Target, a helix-turn-helix type 11 domain-containing protein (possibly a single domain of it): MNIVDYIPVGYQNAVTRKQLCILTGLSDRKVRDLIADARRETPIINQQDSKGYYIPDTGSIIDMCALRRYVKQEEHRLKSIGWSLKAARRAAGDE

Starting antibody Fv, heavy and light variable domains: VH: EVQLEESGPELVRPGTSVKISCKASGYTFTRYFMGWVKQRPGHGFEWIGDINIYRGKTTNNEKFRGKAILTADTSSSTAYMQLSSLTSEDSAVYFCARNGGGTPGYGYWGQGTSVTVSS VL: DIVLTQAAFSNPVTLGASASISCRSSKSLGGDDLSELFYWYLQKPGQSPQLLIYQASNRASGAPDRFSGSGSGTDFTLRISRVEAEDVGVYYCAQRLRVRLTFGGGTKLEIK

Here is the predicted structure of the unmutated complex.
């Protein structure tokens, strides 16, 4: 099953994970795993405002602003992981 | 204003095919899914399937596998349903309806297309 | 697969009285909260269906406020306060589950 086929385009049409579970018949864990995997190829935004997931419409200024915020948020998480990894590699002697 | 305009009534013979159109206006066609529903007296409503317009992917009722094919043309904002190998069981009113995505209920419906299969 | 059961006719009501229409779903394995993708539709004579209620209890845009939905699990109810002549038609419950959309058989509202 490709979870992206059930995720609508545009913030106004966002779908919650609970709704995706009912729609797909899959467990919450499975839906989370499928979304994480799909994010490798397709931007899937959740603004964490209880509206859920959507694919940004690249022709929408509002959606593109949300996509840019999402990218910044993910870059911050990546940097944080990098700092933790750097410290662990130093302790292990892998520098 | 959101409008879905279906093609006109069809009187067809058994064993033929028919293609019903559903022209959408008043909204961004690719942001929504389009559903198709069959209504016969005594059988209520039967869900045929939905098409994700943006991705071109369909989810179909298995009962209609091989019977109904859902497509869309984004340049004309038109969804299509082709019914093949028609029999008297296919005589019905067929509706297109816009699927709202996050709460995939049908908020807007076409006027219905009557298909009559007659020998 | 889910089956939605409705009585074919409501109890007849007088104009201005309240009416209730029931829908019972078959049980689903896994204990899902099905109200999230549960709907009520009205088809007036000679017209296309119209969405009245989504998420079991939320009124759709354009639905009069005398319509309300309630229920959870397997039992759902549509209530119509102050029934009007224009409310005549067939009321359908519907449920989206495991890709499929299932409709109840419809309940015809009767006014005596």
């Amino acid at each position: 099953m490709n979870i992206v086929d059930y995720i609508p385009v545009g913030y106004q049409n966002a779908v919650t994970r609970k709704q995706l579970c009912i729609l797909t018949g899959l467990s919450d864990r499975k839906v989370r795993d499928l979304i994480a995997d799909a994010r490798r190829e397709t931007p899937i935004i959740n603004q964490q405002d209880s509206k859920g997931y959507y694919i940004p419409d690249t022709g929408s200024i509002i959606d593109m602003c949300a996509l840019r915020r999402y990218v910044k948020q993910e870059e911050h998480r990546l940097k944080s992981i990098g700092w933790s990894l750097k410290a662990a590699r130093r302790a292990a002697g892998d520098e | 204003e959101v409008q879905l305009e279906e093609s006109g009534p069809e009187l067809v013979r058994p064993g033929t095919s028919v293609k019903i159109s559903c022209k959408a206006s008043g909204y961004t066609f690719t942001r929504y899914f389009m559903g198709w529903v069959k209504q016969r007296p005594g059988h209520g409503f039967e869900w045929i399937g939905d098409i994700n317009i943006y991705r071109g992917k369909t989810t179909n009722n298995e009962k209609f596998r091989g019977k109904a094919i859902l497509t869309a043309d984004t340049s004309s904002s038109t969804a299509y349903m082709q019914l093949s190998s028609l029999t008297s069981e296919d005589s019905a009113v067929y509706f297109c309806a816009r699927n709202g995505g996050g709460t995939p209920g049908y908020g807007y419906w076409g006027q219905g297309t009557s298909v009559t299969v007659s020998s | 697969d889910i089956v939605l059961t409705q009585a074919a006719f409501s109890n007849p009501v007088t104009l201005g009285a309240s009416a209730s229409i029931s829908c019972r779903s078959s049980k689903s394995l896994g204990g899902d909260d099905l109200s999230e993708l549960f709907y009520w539709y009205l088809q007036k004579p000679g017209q296309s269906p119209q969405l009245l209620i989504y998420q079991a209890s939320n009124r759709a845009s354009g639905a009069p406020d005398r319509f309300s939905g309630s229920g959870s699990g397997t039992d759902f109810t549509l209530r119509i306060s102050r029934v009007e002549a224009e409310d005549v038609g067939v009321y359908y419950c519907a449920q989206r589950l495991r890709v499929r959309l299932t409709f109840g058989g419809g309940t015809k509202l009767e006014i005596k």

The site spanned the target's N-terminal region. The heavy chain met the helical V4 and D5, the loop residues P8, V9, Q12 and N13, and the more distant D57. The light chain covered Y6, a helix carrying K18, Q19, I22 and L23, and G25 just beyond it. Binder residues are labelled heavy or light and numbered sequentially along each chain.

All structures, and all judgments of whether binding rose, fell or held, came from computation rather than measurement. Each design was built on the best so far, called the working design.

The first design combined light L37A and light R98K. Light L37 had rested against target Q19, I22 and L23, while light R98 made backbone hydrogen bonds with I22 and L23 and lay against G25. After these mutations, the binder was predicted to hold the target far more loosely than the starting design did. The alanine only grazed I22, and the lysine lost the backbone bond to L23. Stripping cover from a hydrophobic patch was a plausible cost, though either mutation could have contributed.

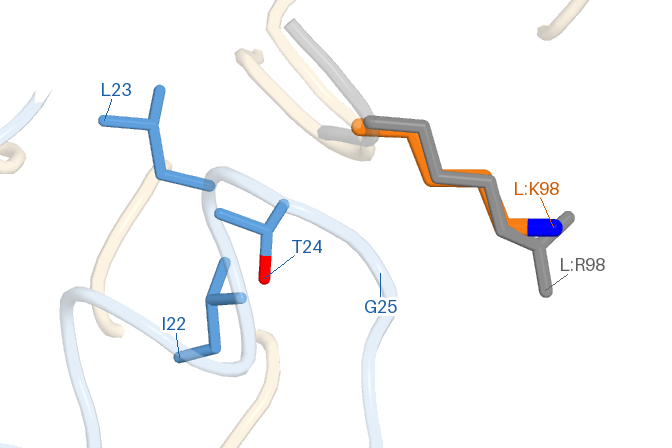
Light R98K beside target I22, L23, T24 and G25, with the old side chain gray, the new one orange and the target's residues blue. Each close-up shows one of several predicted models, with close polar atoms joined by dashes; the description keeps to bonds found in a majority of the models.

The second design paired heavy Y54H, at a tyrosine touching target V9, with light R98G, at the arginine bonded to the helix end. The computed verdict was strongly detrimental. Histidine still met V9, but glycine gave up L23 and G25, and light E36 lost its salt bridge to target K18. Glycine's flexibility may have loosened the backbone pairing.

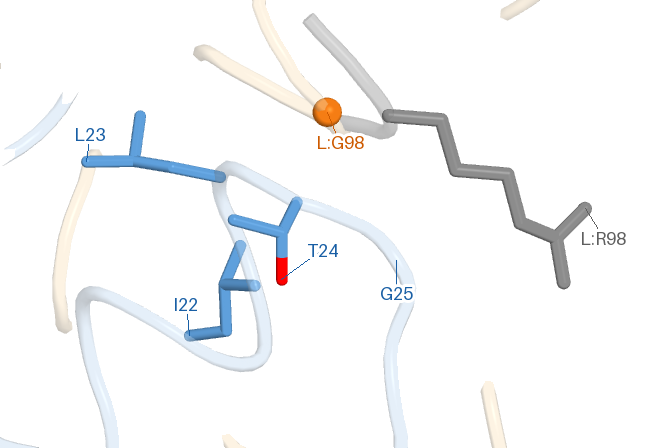
Light R98G beside target I22, L23, T24 and G25.

Heavy N52V replaced an asparagine that hydrogen-bonded to the backbone of target D5. With valine, the binder appeared in the model to bind far less tightly. No reliable pose emerged. Valine's side chain cannot hydrogen-bond, so it may have left a backbone group without a partner.

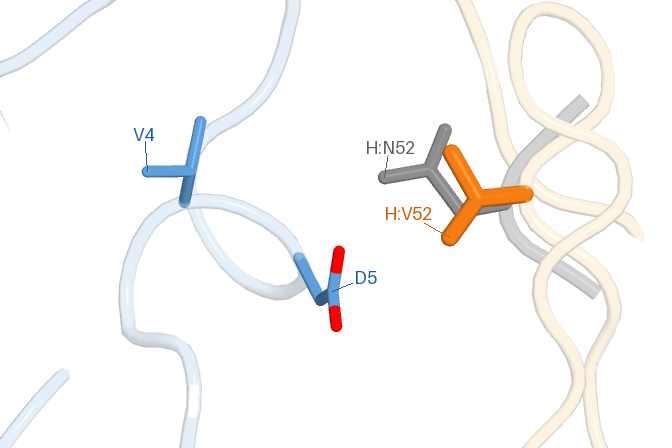
Heavy N52V, laid onto the earlier pose, near target V4 and D5.

Heavy Y32Q and heavy G100Q came together, at a tyrosine lying against target N13 and a glycine that brushed it. When they were introduced, predicted binding was greatly weakened. The complex could not be placed with confidence, so the lost ring and possible crowding at the glycine could not be told apart.

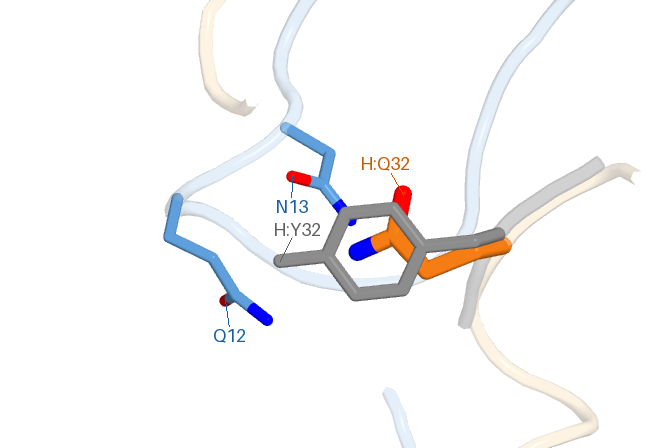
Heavy Y32Q, laid onto the earlier pose, near target Q12 and N13.

Heavy K57N shortened a lysine that leaned on target D5. Afterwards, the binder was expected to grip much more loosely than the working design. Asparagine still touched D5, so contacts alone did not explain the drop. Positive charge near the aspartate may have mattered even without a salt bridge.

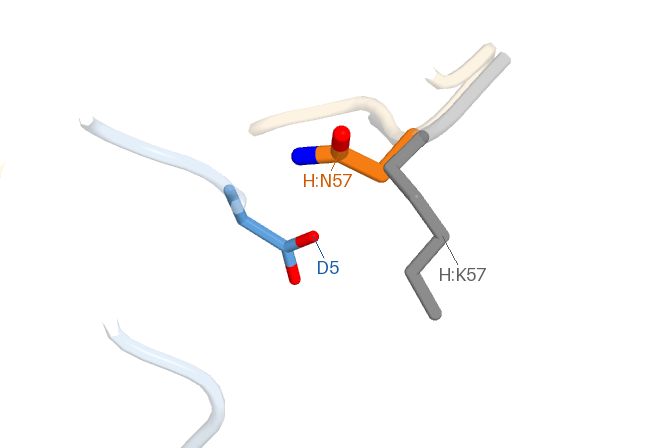
Heavy K57N beside target D5.

Heavy N52D revisited the asparagine bonded to the target D5 backbone. The prediction was sharply unfavorable, and no dependable pose was found. Aspartate has nearly the same shape, but lacks the amide hydrogen-bond donor and would bring negative charge close to D5.

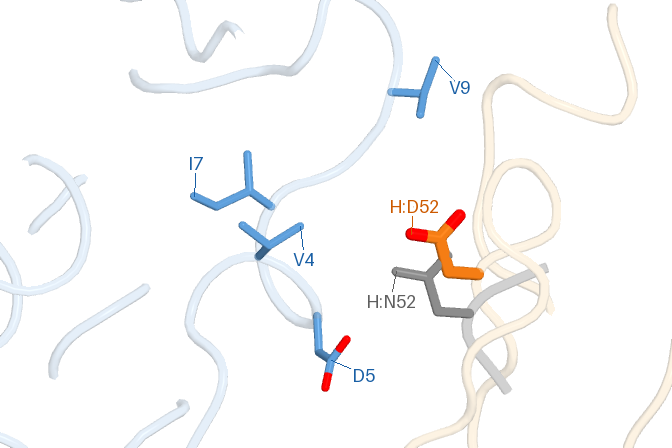
Heavy N52D near target V4, D5, I7 and V9.

Another design joined heavy Y32N, at the ring against target N13, with heavy R55K, at an arginine that touched target V4 and formed a salt bridge with D5. With both, modelled binding looked far weaker. The pose was unresolved. Keeping a positive charge was not enough in this pair, though the missing tyrosine might have been responsible.

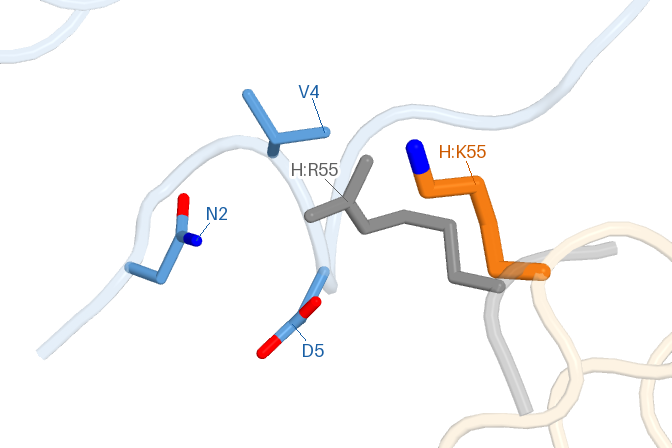
Heavy R55K near target N2, V4 and D5.

Heavy G101S added a side chain where glycine had skimmed target P8, N13 and V15. Once it was introduced, predicted binding was weakened. The pose shifted, serine made only faint contact with Q12 and N13, and light R96 left target L23. There seemed to be little room at this point in CDR-H3.

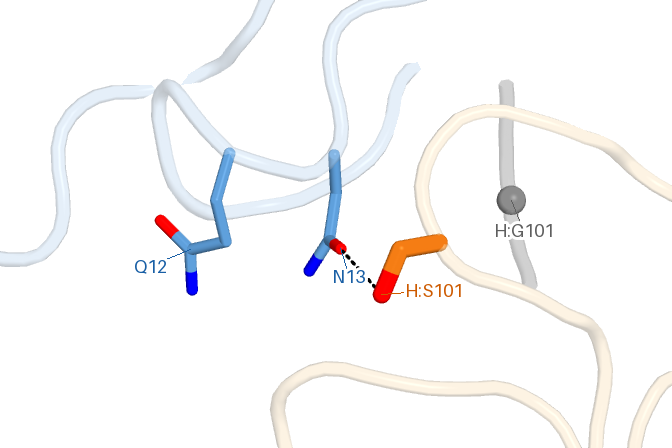
Heavy G101S near target Q12 and N13, with the old binder laid onto the new pose.

Heavy R55P changed only the arginine that engaged target V4 and D5. The resulting binder was predicted to hold on far more loosely, with no trustworthy pose. Proline removes the charge and restricts the backbone, and either could have unsettled CDR-H2.

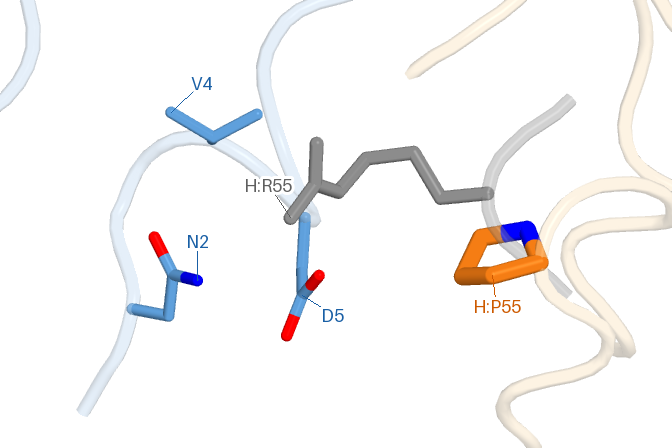
Heavy R55P near target N2, V4 and D5.

Light R98D reversed the charge of the residue whose backbone paired with target I22 and L23. The computed effect was severely detrimental, and the model settled on no convincing pose. The side chain evidently mattered despite the bonds being backbone ones, perhaps because the carbonyls at a helix's C-terminal end disfavor nearby negative charge.

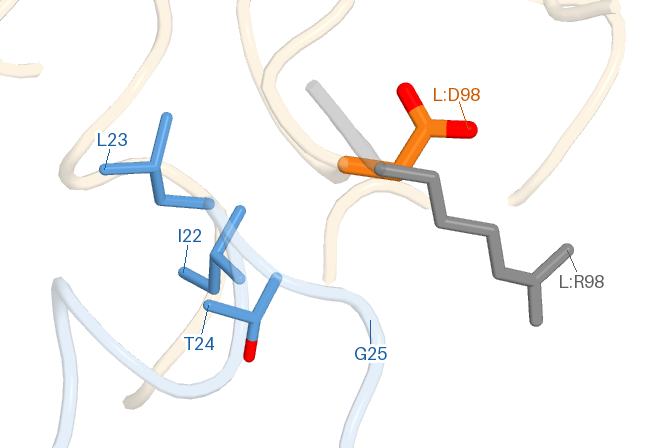
Light R98D, laid onto the earlier pose, near target I22, L23, T24 and G25.

Light L37Y enlarged the leucine nestled among target Q19, I22 and L23. With tyrosine, the binder appeared by prediction to bind much less tightly. No credible pose remained. The ring was probably too large for the space, which, alongside the earlier alanine design, suggested a need for intermediate size.

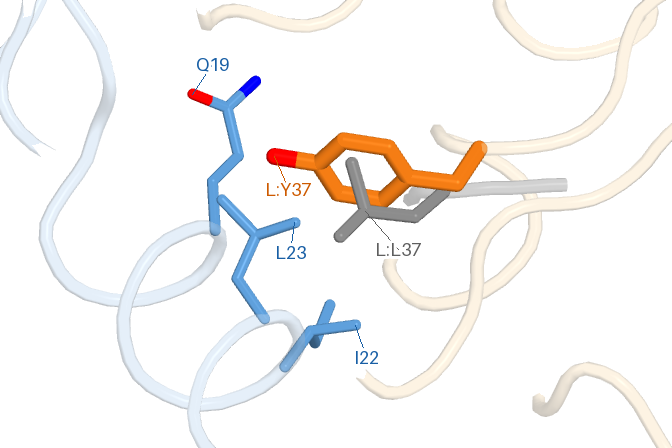
Light L37Y near target Q19, I22 and L23.

Heavy Y54N was combined with light R98K, at the residues contacting target V9 and target I22, L23 and G25, respectively. When both were introduced, predicted binding fell steeply. Each new residue kept its predecessor's contacts, and only the hydrogen bond from heavy R31 to target Q12 vanished. The contacts did little to explain so large a loss.

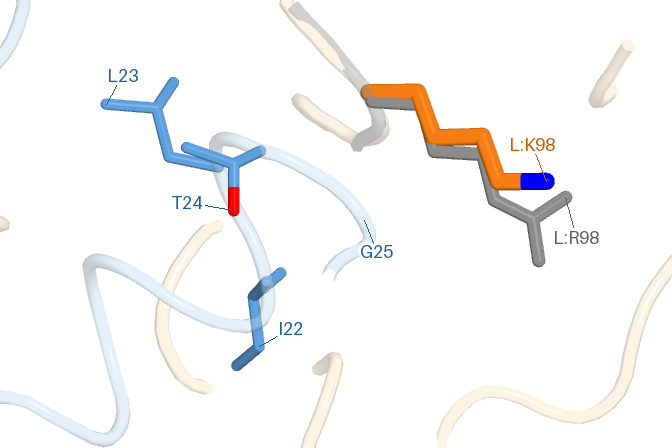
Light R98K beside target I22, L23, T24 and G25.

Light E36V removed a glutamate that lay against target K18 and I22, forming a salt bridge with K18 and a hydrogen bond with Q19. After this mutation, the modelled grip was looser. Valine scarcely reached I22, and light L37 lost Q19. New contacts elsewhere, including light S35 against K18, apparently could not replace the polar interactions.

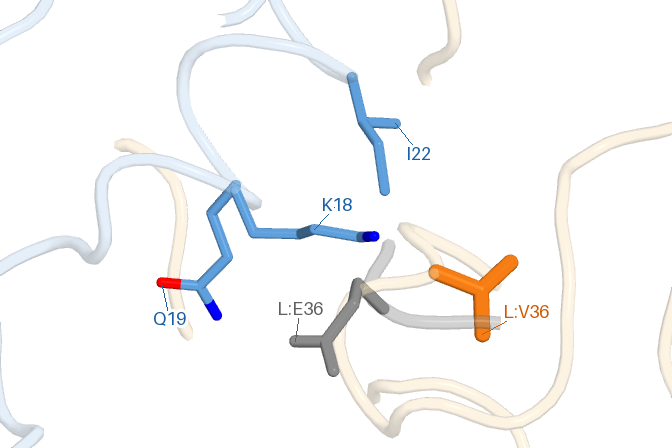
Light E36V beside target K18, Q19 and I22.

Heavy N52E put a longer, acidic side chain in place of the asparagine bonded to the target D5 backbone. The computed verdict was heavily detrimental, again without a reliable pose. Like valine and aspartate, glutamate has no side-chain donor, which suggested that this hydrogen bond helped anchor the complex.

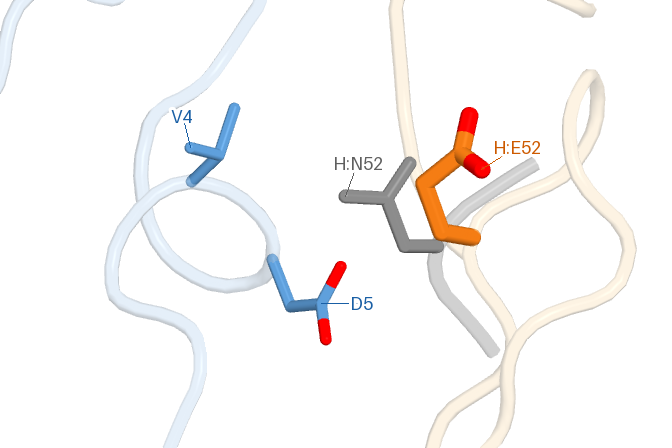
Heavy N52E, laid onto the earlier pose, near target V4 and D5.

Heavy Y54H, at the contact with target V9, was next paired with light D32L, at an aspartate with no stable target contact. With these, the binder appeared in the model to bind more tightly, and it became the working design. Histidine kept V9, while leucine lightly touched target C21 and I22. Extra hydrophobic cover may have helped, but neither mutation was tested alone. The result also pointed to light R98G as the likelier liability in the second design.

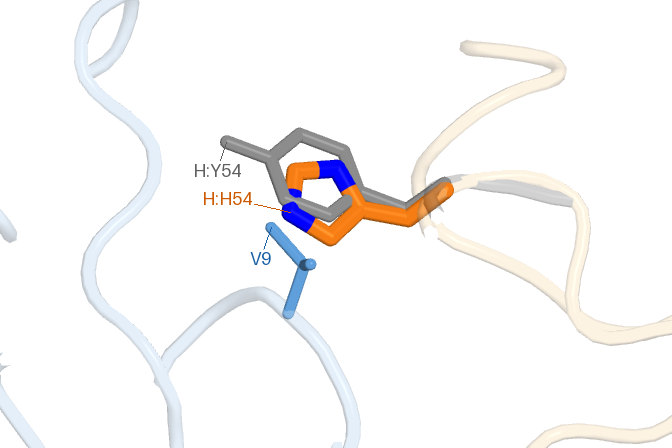
Heavy Y54H beside target V9.

Heavy R55S and heavy G101T replaced the arginine that engaged target V4 and D5 and a glycine that now skimmed only V15. When they were introduced, predicted binding was greatly weakened. Serine hardly reached D5, while threonine settled against Q12. CDR-H3 gained contacts with target N13 and L23, but heavy F33 left P8 and light R96 left L23. The lost salt bridge and crowding in CDR-H3 were both plausible causes.

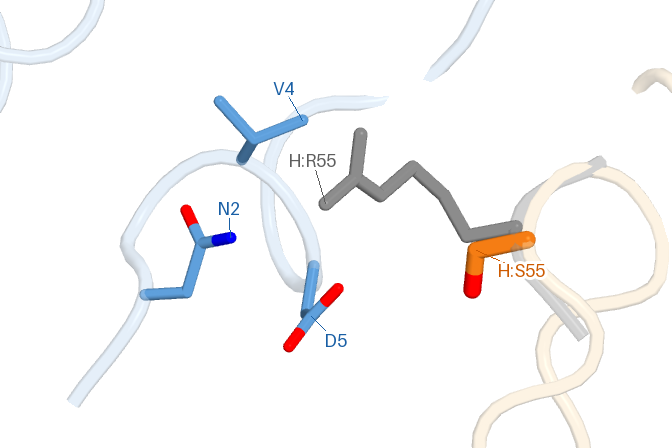
Heavy R55S near target N2, V4 and D5.

Heavy R31N shortened an arginine that formed a salt bridge with target D57 and a backbone hydrogen bond with N13. After this mutation, the binder was predicted to hold on more tightly, and it became the working design. Asparagine kept the bond to N13, hydrogen-bonded to D57 and added contact with V9. A compact polar residue may have fitted better than a long, flexible one, even without the salt bridge.

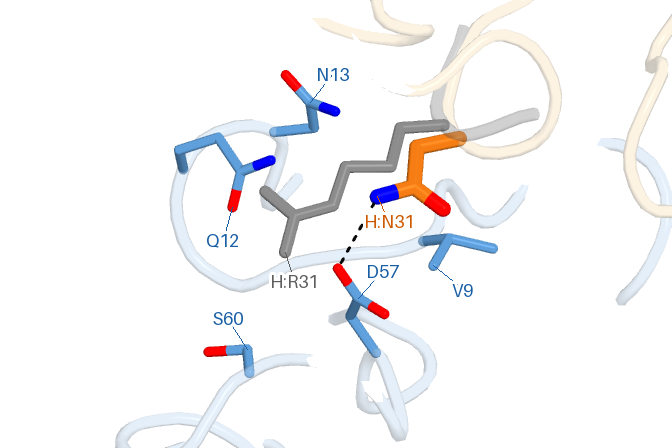
Heavy R31N among target V9, Q12, N13, D57 and S60.

Light V99L lengthened a valine that rested on target Y6 and paired its backbone with L23. The computed verdict was beneficial, and the mutation was kept. Leucine preserved both interactions and also lay against L23 and T24, probably filling hydrophobic space that valine could not reach.

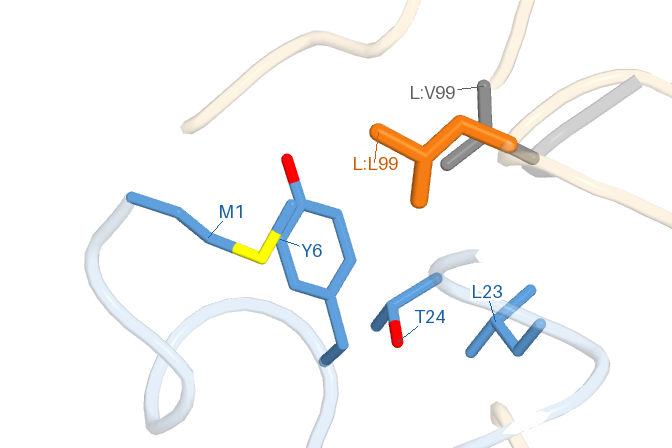
Light V99L among target M1, Y6, L23 and T24.

This was the best design overall, carrying heavy R31N, heavy Y54H, light D32L and light V99L. It was predicted to bind far better than the start, with a confidently modelled interface.

Final design: VH: EVQLEESGPELVRPGTSVKISCKASGYTFTNYFMGWVKQRPGHGFEWIGDINIHRGKTTNNEKFRGKAILTADTSSSTAYMQLSSLTSEDSAVYFCARNGGGTPGYGYWGQGTSVTVSS VL: DIVLTQAAFSNPVTLGASASISCRSSKSLGGLDLSELFYWYLQKPGQSPQLLIYQASNRASGAPDRFSGSGSGTDFTLRISRVEAEDVGVYYCAQRLRLRLTFGGGTKLEIK

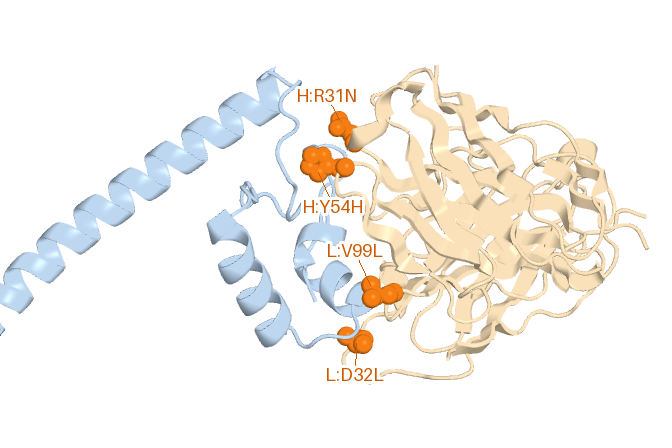
The whole final complex, with the target pale blue, the binder pale orange and the side chains that differ from the start as orange spheres.

The predictions favored hydrophobic cover over target Y6, I22, L23 and T24, supplied by leucines at light 37 and 99 and possibly light 32. They also favored keeping light R98, whose backbone paired with the helix end, and the acidic light E36 facing target K18 and Q19. Around target D5, they preferred the amide of heavy N52, flanked by the positive heavy R55 and K57. A short polar residue at heavy 31 suited target V9 and D57, histidine at heavy 54 was compatible with V9, and heavy Y32 seemed best retained against N13, though it was never changed alone. The changes to avoid were acids or valine at heavy 52, an acid at light 98, a bulky ring at light 37, side chains at heavy G101, and loss of the charges facing target D5 and K18.